User: The target is a SnoaL-like domain-containing protein from Rhodobacterales: MTFDDINKALIDLLEDGKSDTFVSMMSEDFEMLSIHKSSVGAKGKNREEAIEMMNKLETIADADVKCQIQTPDVIVVTHNSVDGEITLAANQIKDGKINKCVYFRGPK

The starting design is an 81-residue minibinder: SEELLEIIENRLEMLIEIVELYAKKNGVDMSGVFDEDDDMETKLDKLIEELKKKDDETAQTLIEMLEGFKIIVEAYKKANQ

Predicted complex (target, then binder):
Amino acid sequence: MTFDDINKALIDLLEDGKSDTFVSMMSEDFEMLSIHKSSVGAKGKNREEAIEMMNKLETIADADVKCQIQTPDVIVVTHNSVDGEITLAANQIKDGKINKCVYFRGPK
Amino acid sequence: SEELLEIIENRLEMLIEIVELYAKKNGVDMSGVFDEDDDMETKLDKLIEELKKKDDETAQTLIEMLEGFKIIVEAYKKANQ
């Protein structure tokens, strides 16, 4: 799993509204935690709940996905979000799959 | 990666504000839980340990958020050693 793999999946998802690439990279025990000031107390999502959320996302014209950290175990990216915000995201890698995503959307 | 550090620090401040809002709503004083000079990971650990003393679902959700953010902070520290 590399940044190039994640970048393609995020462009498909965020710009084209297609979750299939990202879904193919998720483990069966995948968890998603989305952190935003407006979502205080929101529980994390399992694989099926995360897919449902991804299929409802509004697309953006330019995701501007950037690799911030790349290790064998964790890939940290930033990308554009709605309303001029930036998402800071950690993708935890296990056995060649993403087993956990932590997304933190907020101002730059 | 000074830009990344600024983003991470801003996100830590947002998490601290969220924990302080929880504490205020529940009549708990969370001031003095950590020292201002503590590094980010130590601040997160001290907040988590204080929240573990609470026995409610909101505190558990906040712990999960703080633990999740530690993944990012630990990756950042390792990348910059």

How does it sit?

Expert: All structures and outcomes here are computed predictions about the interface, not measurements. Binder helices 1 and 3 lie across the target's strands, covering I35, I69, L88 and F104, and reach its loop from K37 to K43. Binder R11 hydrogen-bonds to the backbone of target I86, F104, G106 and P107. Each round makes substitutions in the best binder so far, the incumbent.

User: What does I7->L do?

Expert: I7, in helix 1, rests against target L88. Predicted binding is improved, and the substitution is kept. Leucine meets the same residue, so its shape may simply fit better.

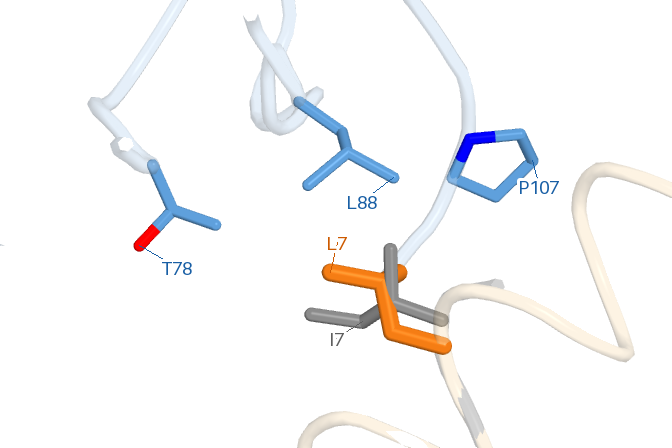
I7->L near target T78, L88 and P107, with the old side chain gray, the new orange and the target blue. Each close-up shows one of several predicted models, with close polar atoms joined by dashes; only those that persist from model to model count as bonds in the text.

User: And L4->V + L7->R + M65->L + G68->F?

Expert: On the target, L4 touches Q68 and I69, L7 touches L88, M65 meets I35, and G68 grazes L33 and V102. The variant comes out far behind in the prediction. F68 reaches target A90, Q92, K100 and V102, but the binder shifts and R11 loses its bond to target G106. Added bulk or a charge beside target L88 could be responsible.

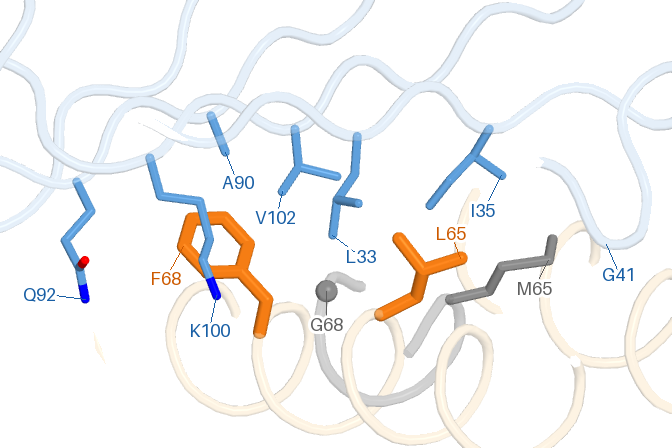
G68->F + M65->L near target L33, I35, A90 and V102.

User: What about R11->Y + M14->Y + F69->V + I72->L?

Expert: R11 makes its backbone bonds, M14 and F69 share target F104, and I72 covers target L88 and A90. Predicted binding is sharply reduced, with no reliable placement. Tyrosine cannot reproduce arginine's several bonds, a plausible but unisolated cause.

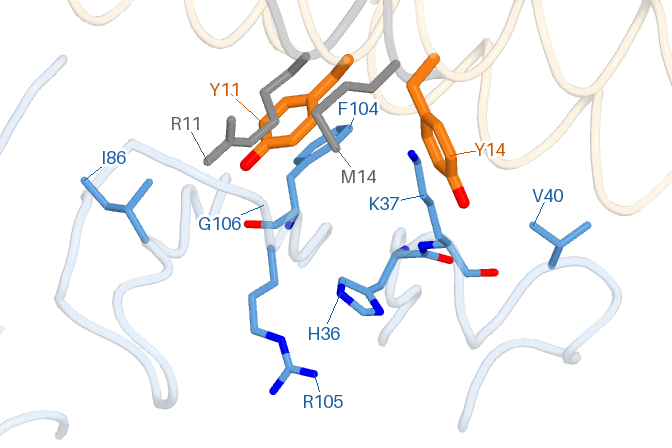
R11->Y + M14->Y near target K37, I86, F104 and G106.

User: E3->V + L7->R + I71->V + A75->V?

Expert: E3 has no stable partner in the incumbent, L7 touches target L88, and I71 and A75 share target V74. This is a far poorer predicted binder, of uncertain position. Arginine at 7 again accompanies a large drop, suggesting that spot prefers a nonpolar residue.

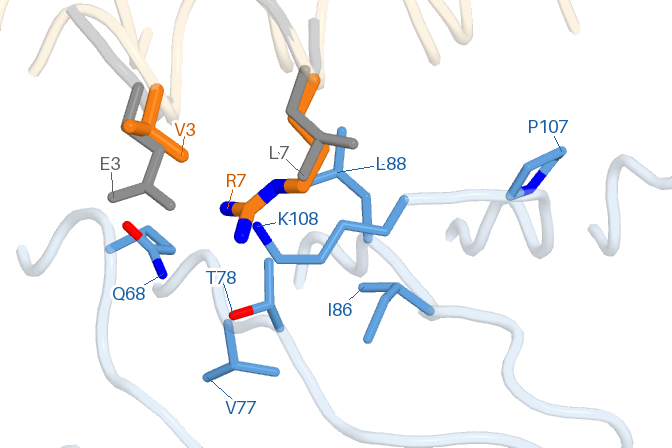
L7->R + E3->V, overlaid on the earlier pose, near target I86, L88 and K108.

User: How does R11->I + I18->W + G68->F + I72->F fare?

Expert: R11 bonds to the target backbone, I18 touches target V40, and G68 and I72 face the strands. The set is expected to hurt greatly, and no dependable pose emerges. Lost hydrogen bonds and crowding by three aromatics may both contribute.

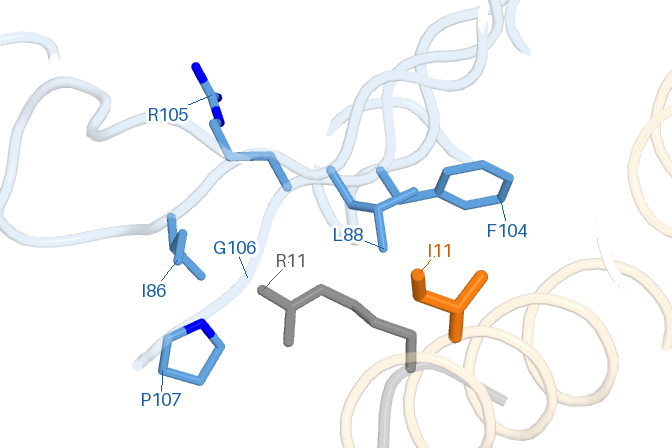
R11->I near target I86, F104, G106 and P107.

User: And R11->V + M14->F + Y22->F + G32->T?

Expert: R11 and M14 engage target F104 and P107, while Y22 and G32 lack steady partners. Predicted binding is greatly reduced, and the placement is unresolved. Every set replacing R11 behaves this way, which points to the arginine without proving it.

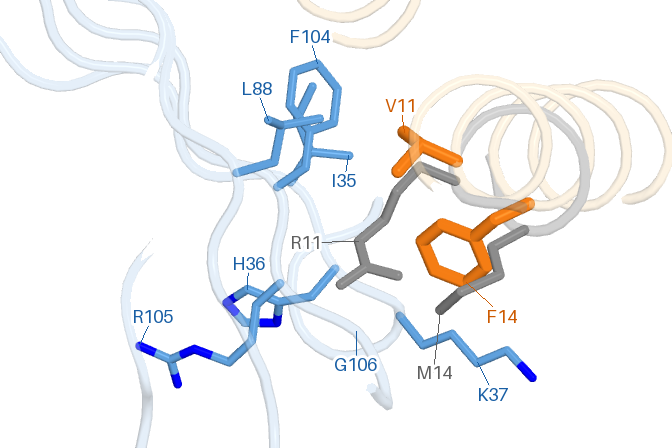
R11->V + M14->F near target K37, F104 and G106.

User: What of M14->F + I18->V + Y22->F + A79->K?

Expert: On the target, M14 touches F104 and P107, I18 touches V40, and A79 touches I69; Y22 is unengaged. Predicted binding is essentially unchanged, so the incumbent stays. F14 meets target K37, V40 and F104, and K79 bonds to target Q68's backbone, but binder Y76 leaves target I69. Gains and losses may cancel.

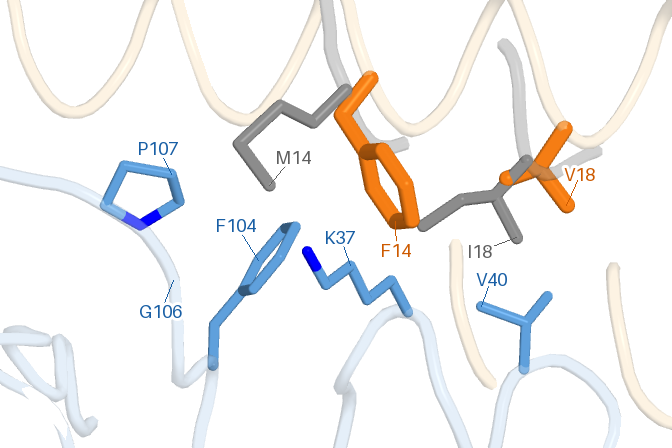
M14->F + I18->V near target K37, V40 and F104.

User: Y22->K alone?

Expert: Y22, in helix 1, has no lasting target contact. Lysine comes out ahead in the prediction and is carried forward. It lies against target V40 and hydrogen-bonds to its backbone, while binder M65 gains target G41. A flexible chain ending in an amine probably reaches a carbonyl that tyrosine does not.

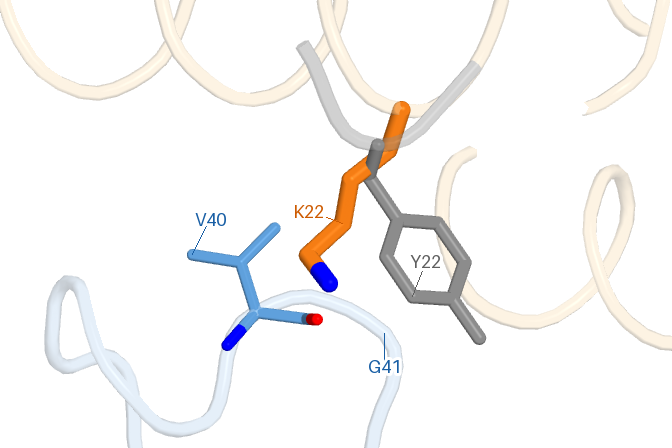
Y22->K near target V40 and G41.

User: What happens with E3->F + T61->L + M65->D + F69->L?

Expert: E3 is unengaged. On the target, T61 bonds to G41's backbone, M65 touches L33, I35, V40 and G41, and F69 meets F104. The set is predicted to be helpful and becomes the incumbent. D65 now bonds to target G41's backbone, L61 lies against target G41 and K43, and L69 and I72 share target F104. F3 only brushes the surface, and M14 and K22 lose some packing. Aspartate may take over the loop bond while leucine adds nonpolar contact, but no substitution earns individual credit.

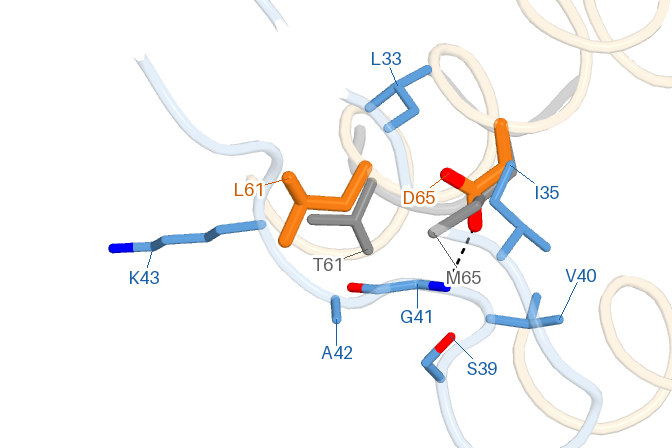
M65->D + T61->L near target I35, G41 and K43.

User: And M14->F + K22->Y + T58->E + L61->S?

Expert: M14 now touches target K37, K22 and L61 hold the same loop, and T58 is free. The result is a poorer predicted binder. F14 gains target V40 and F104, and S61 bonds to target G41, but losing K22's bond and L61's contact with target K43 may outweigh that.

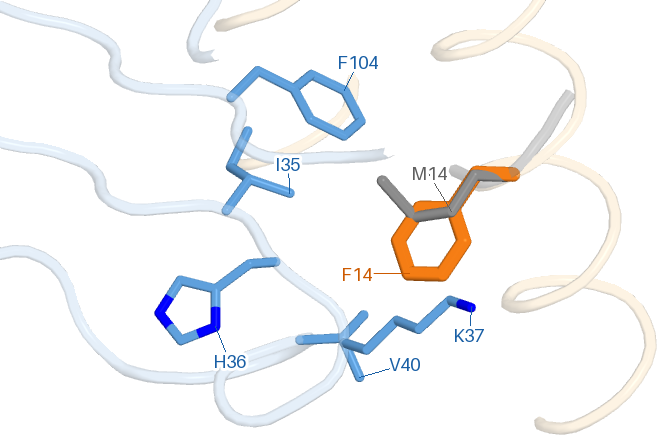
M14->F near target K37, V40 and F104.

User: What does L69->Q do?

Expert: Binder L69, in helix 3, sits against target F104. Predicted binding is reduced. Glutamine keeps that contact, but binder I72 loses it. A polar amide probably suits the aromatic patch less well.

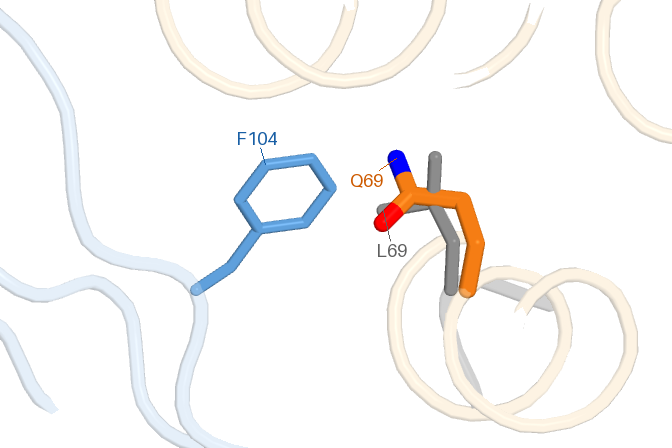
L69->Q beside target F104.

User: Y76->F?

Expert: Binder Y76, in helix 3, only skims target I69. Removing its hydroxyl is predicted to be very harmful. F76 settles against I69, while binder L4 loses that residue, L7 loses target L88, and R11 loses its bond to target I86. Closer packing here may displace helix 1, although that helix also gains contacts.

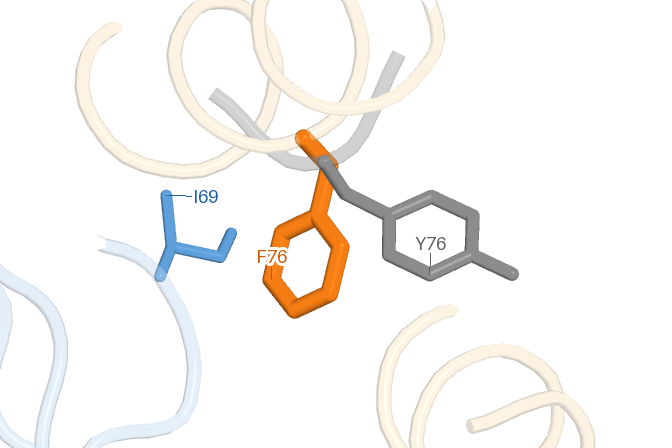
Y76->F beside target I69.

User: How about E57->M + L61->F + G68->A + A75->F?

Expert: Along helix 3, E57 is free, L61 touches the target loop, G68 skims the strands, and A75 meets target I69. The variant falls far behind in the prediction and cannot be placed reliably. Larger side chains may prevent the helix from lying close.

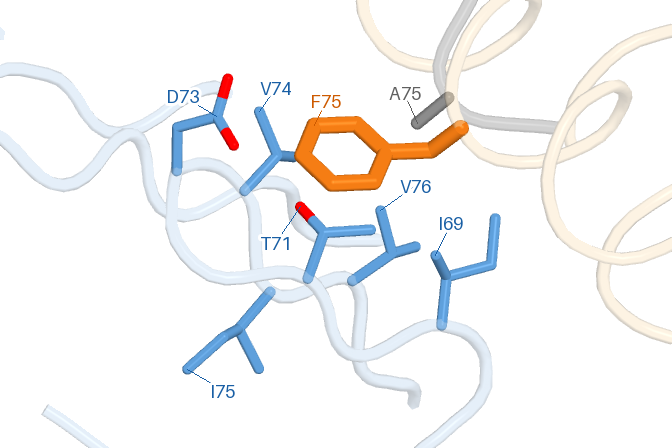
A75->F, overlaid on the earlier pose, near target I69 and V74.

User: And D65->W?

Expert: D65 touches target I35 and bonds to target G41. Tryptophan is expected to hurt. It retains I35, but the G41 bond disappears, as does K22's bond to target V40. A compact hydrogen-bond acceptor seems to suit this loop better.

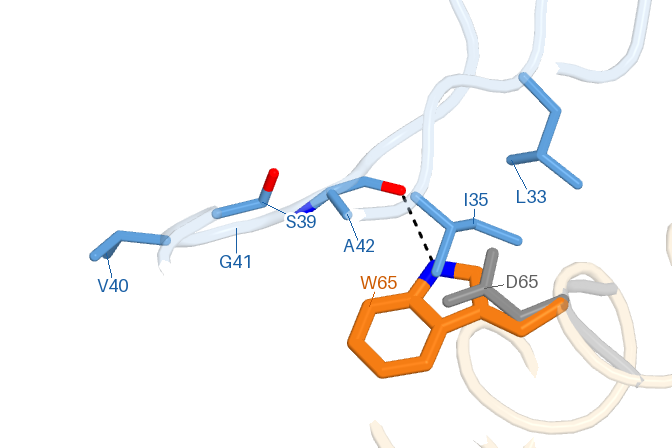
D65->W near target I35, V40 and G41.

User: L4->A + K22->F + L44->A + D65->S?

Expert: L4 touches target Q68 and I69, K22 and D65 bond to the loop, and L44, in helix 2, has no steady target partner. Predicted binding is much reduced. Both loop bonds vanish, and binder positions 4, 75 and 79 lose target I69, probably loosening both ends of the interface.

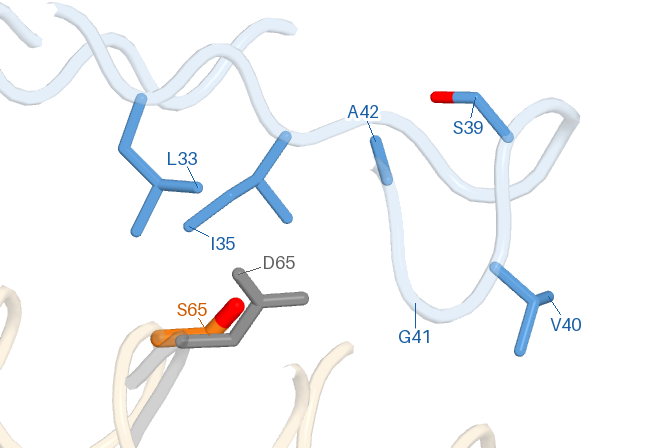
D65->S near target L33, I35 and G41.

User: What about E13->D + I16->K + K22->F + D65->S?

Expert: E13 and I16 lack steady target contacts, while K22 and D65 bond to target V40 and G41. This is a much poorer predicted binder. F22 is unengaged and S65 only grazes the strands, again suggesting that the loop bonds matter.

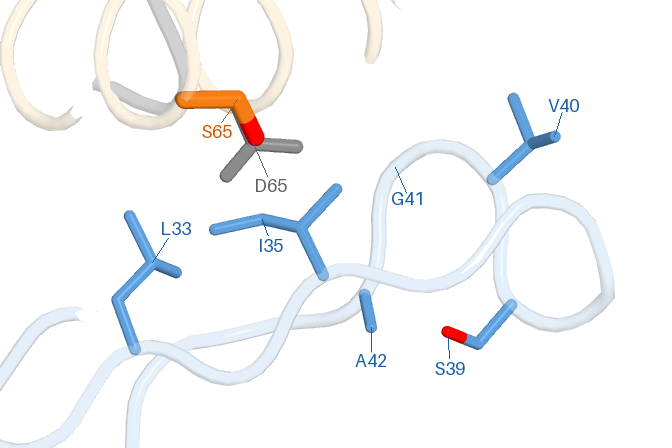
D65->S near target I35, V40 and G41.

User: And L61->I?

Expert: L61 rests on target G41 and K43. Isoleucine comes out behind in the prediction. It keeps both and adds target A42, so the contacts do not explain the result.

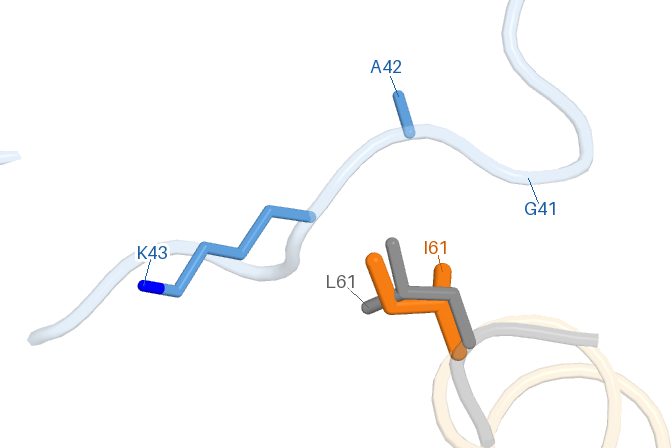
L61->I near target G41, A42 and K43.

User: Which design is best overall?

Expert: The incumbent carrying E3->F + I7->L + Y22->K + T61->L + M65->D + F69->L is a far better predicted binder than the start, with a confidently modelled interface. Its sequence is: SEFLLELIENRLEMLIEIVELKAKKNGVDMSGVFDEDDDMETKLDKLIEELKKKDDETAQLLIEDLEGLKIIVEAYKKANQ

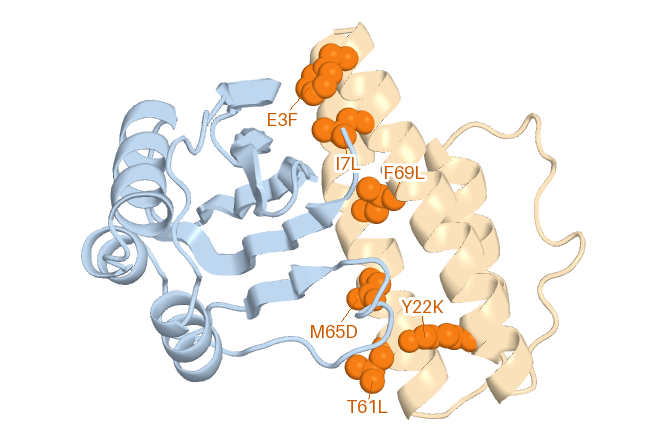
The final complex, with the target pale blue, the binder pale orange and the changed side chains as orange spheres.

User: What does this target want from a binder?

Expert: The predictions favor a nonpolar center flanked by hydrogen bonds to the target backbone. On the binder, that means arginine at 11 for the region around target F104 to P107, and lysine at 22 and aspartate at 65 for target V40 and G41. Leucines at 4, 7, 15 and 69 and isoleucine at 72 cover target I69, L88 and F104, while I18 and L61 lie against the loop.

They also favor keeping tyrosine at binder position 76 and avoiding glutamine at 69, tryptophan at 65 and isoleucine at 61. Less certainly, since the evidence comes from combined substitutions, they disfavor replacing R11, putting arginine at 7 or enlarging G68 and A75.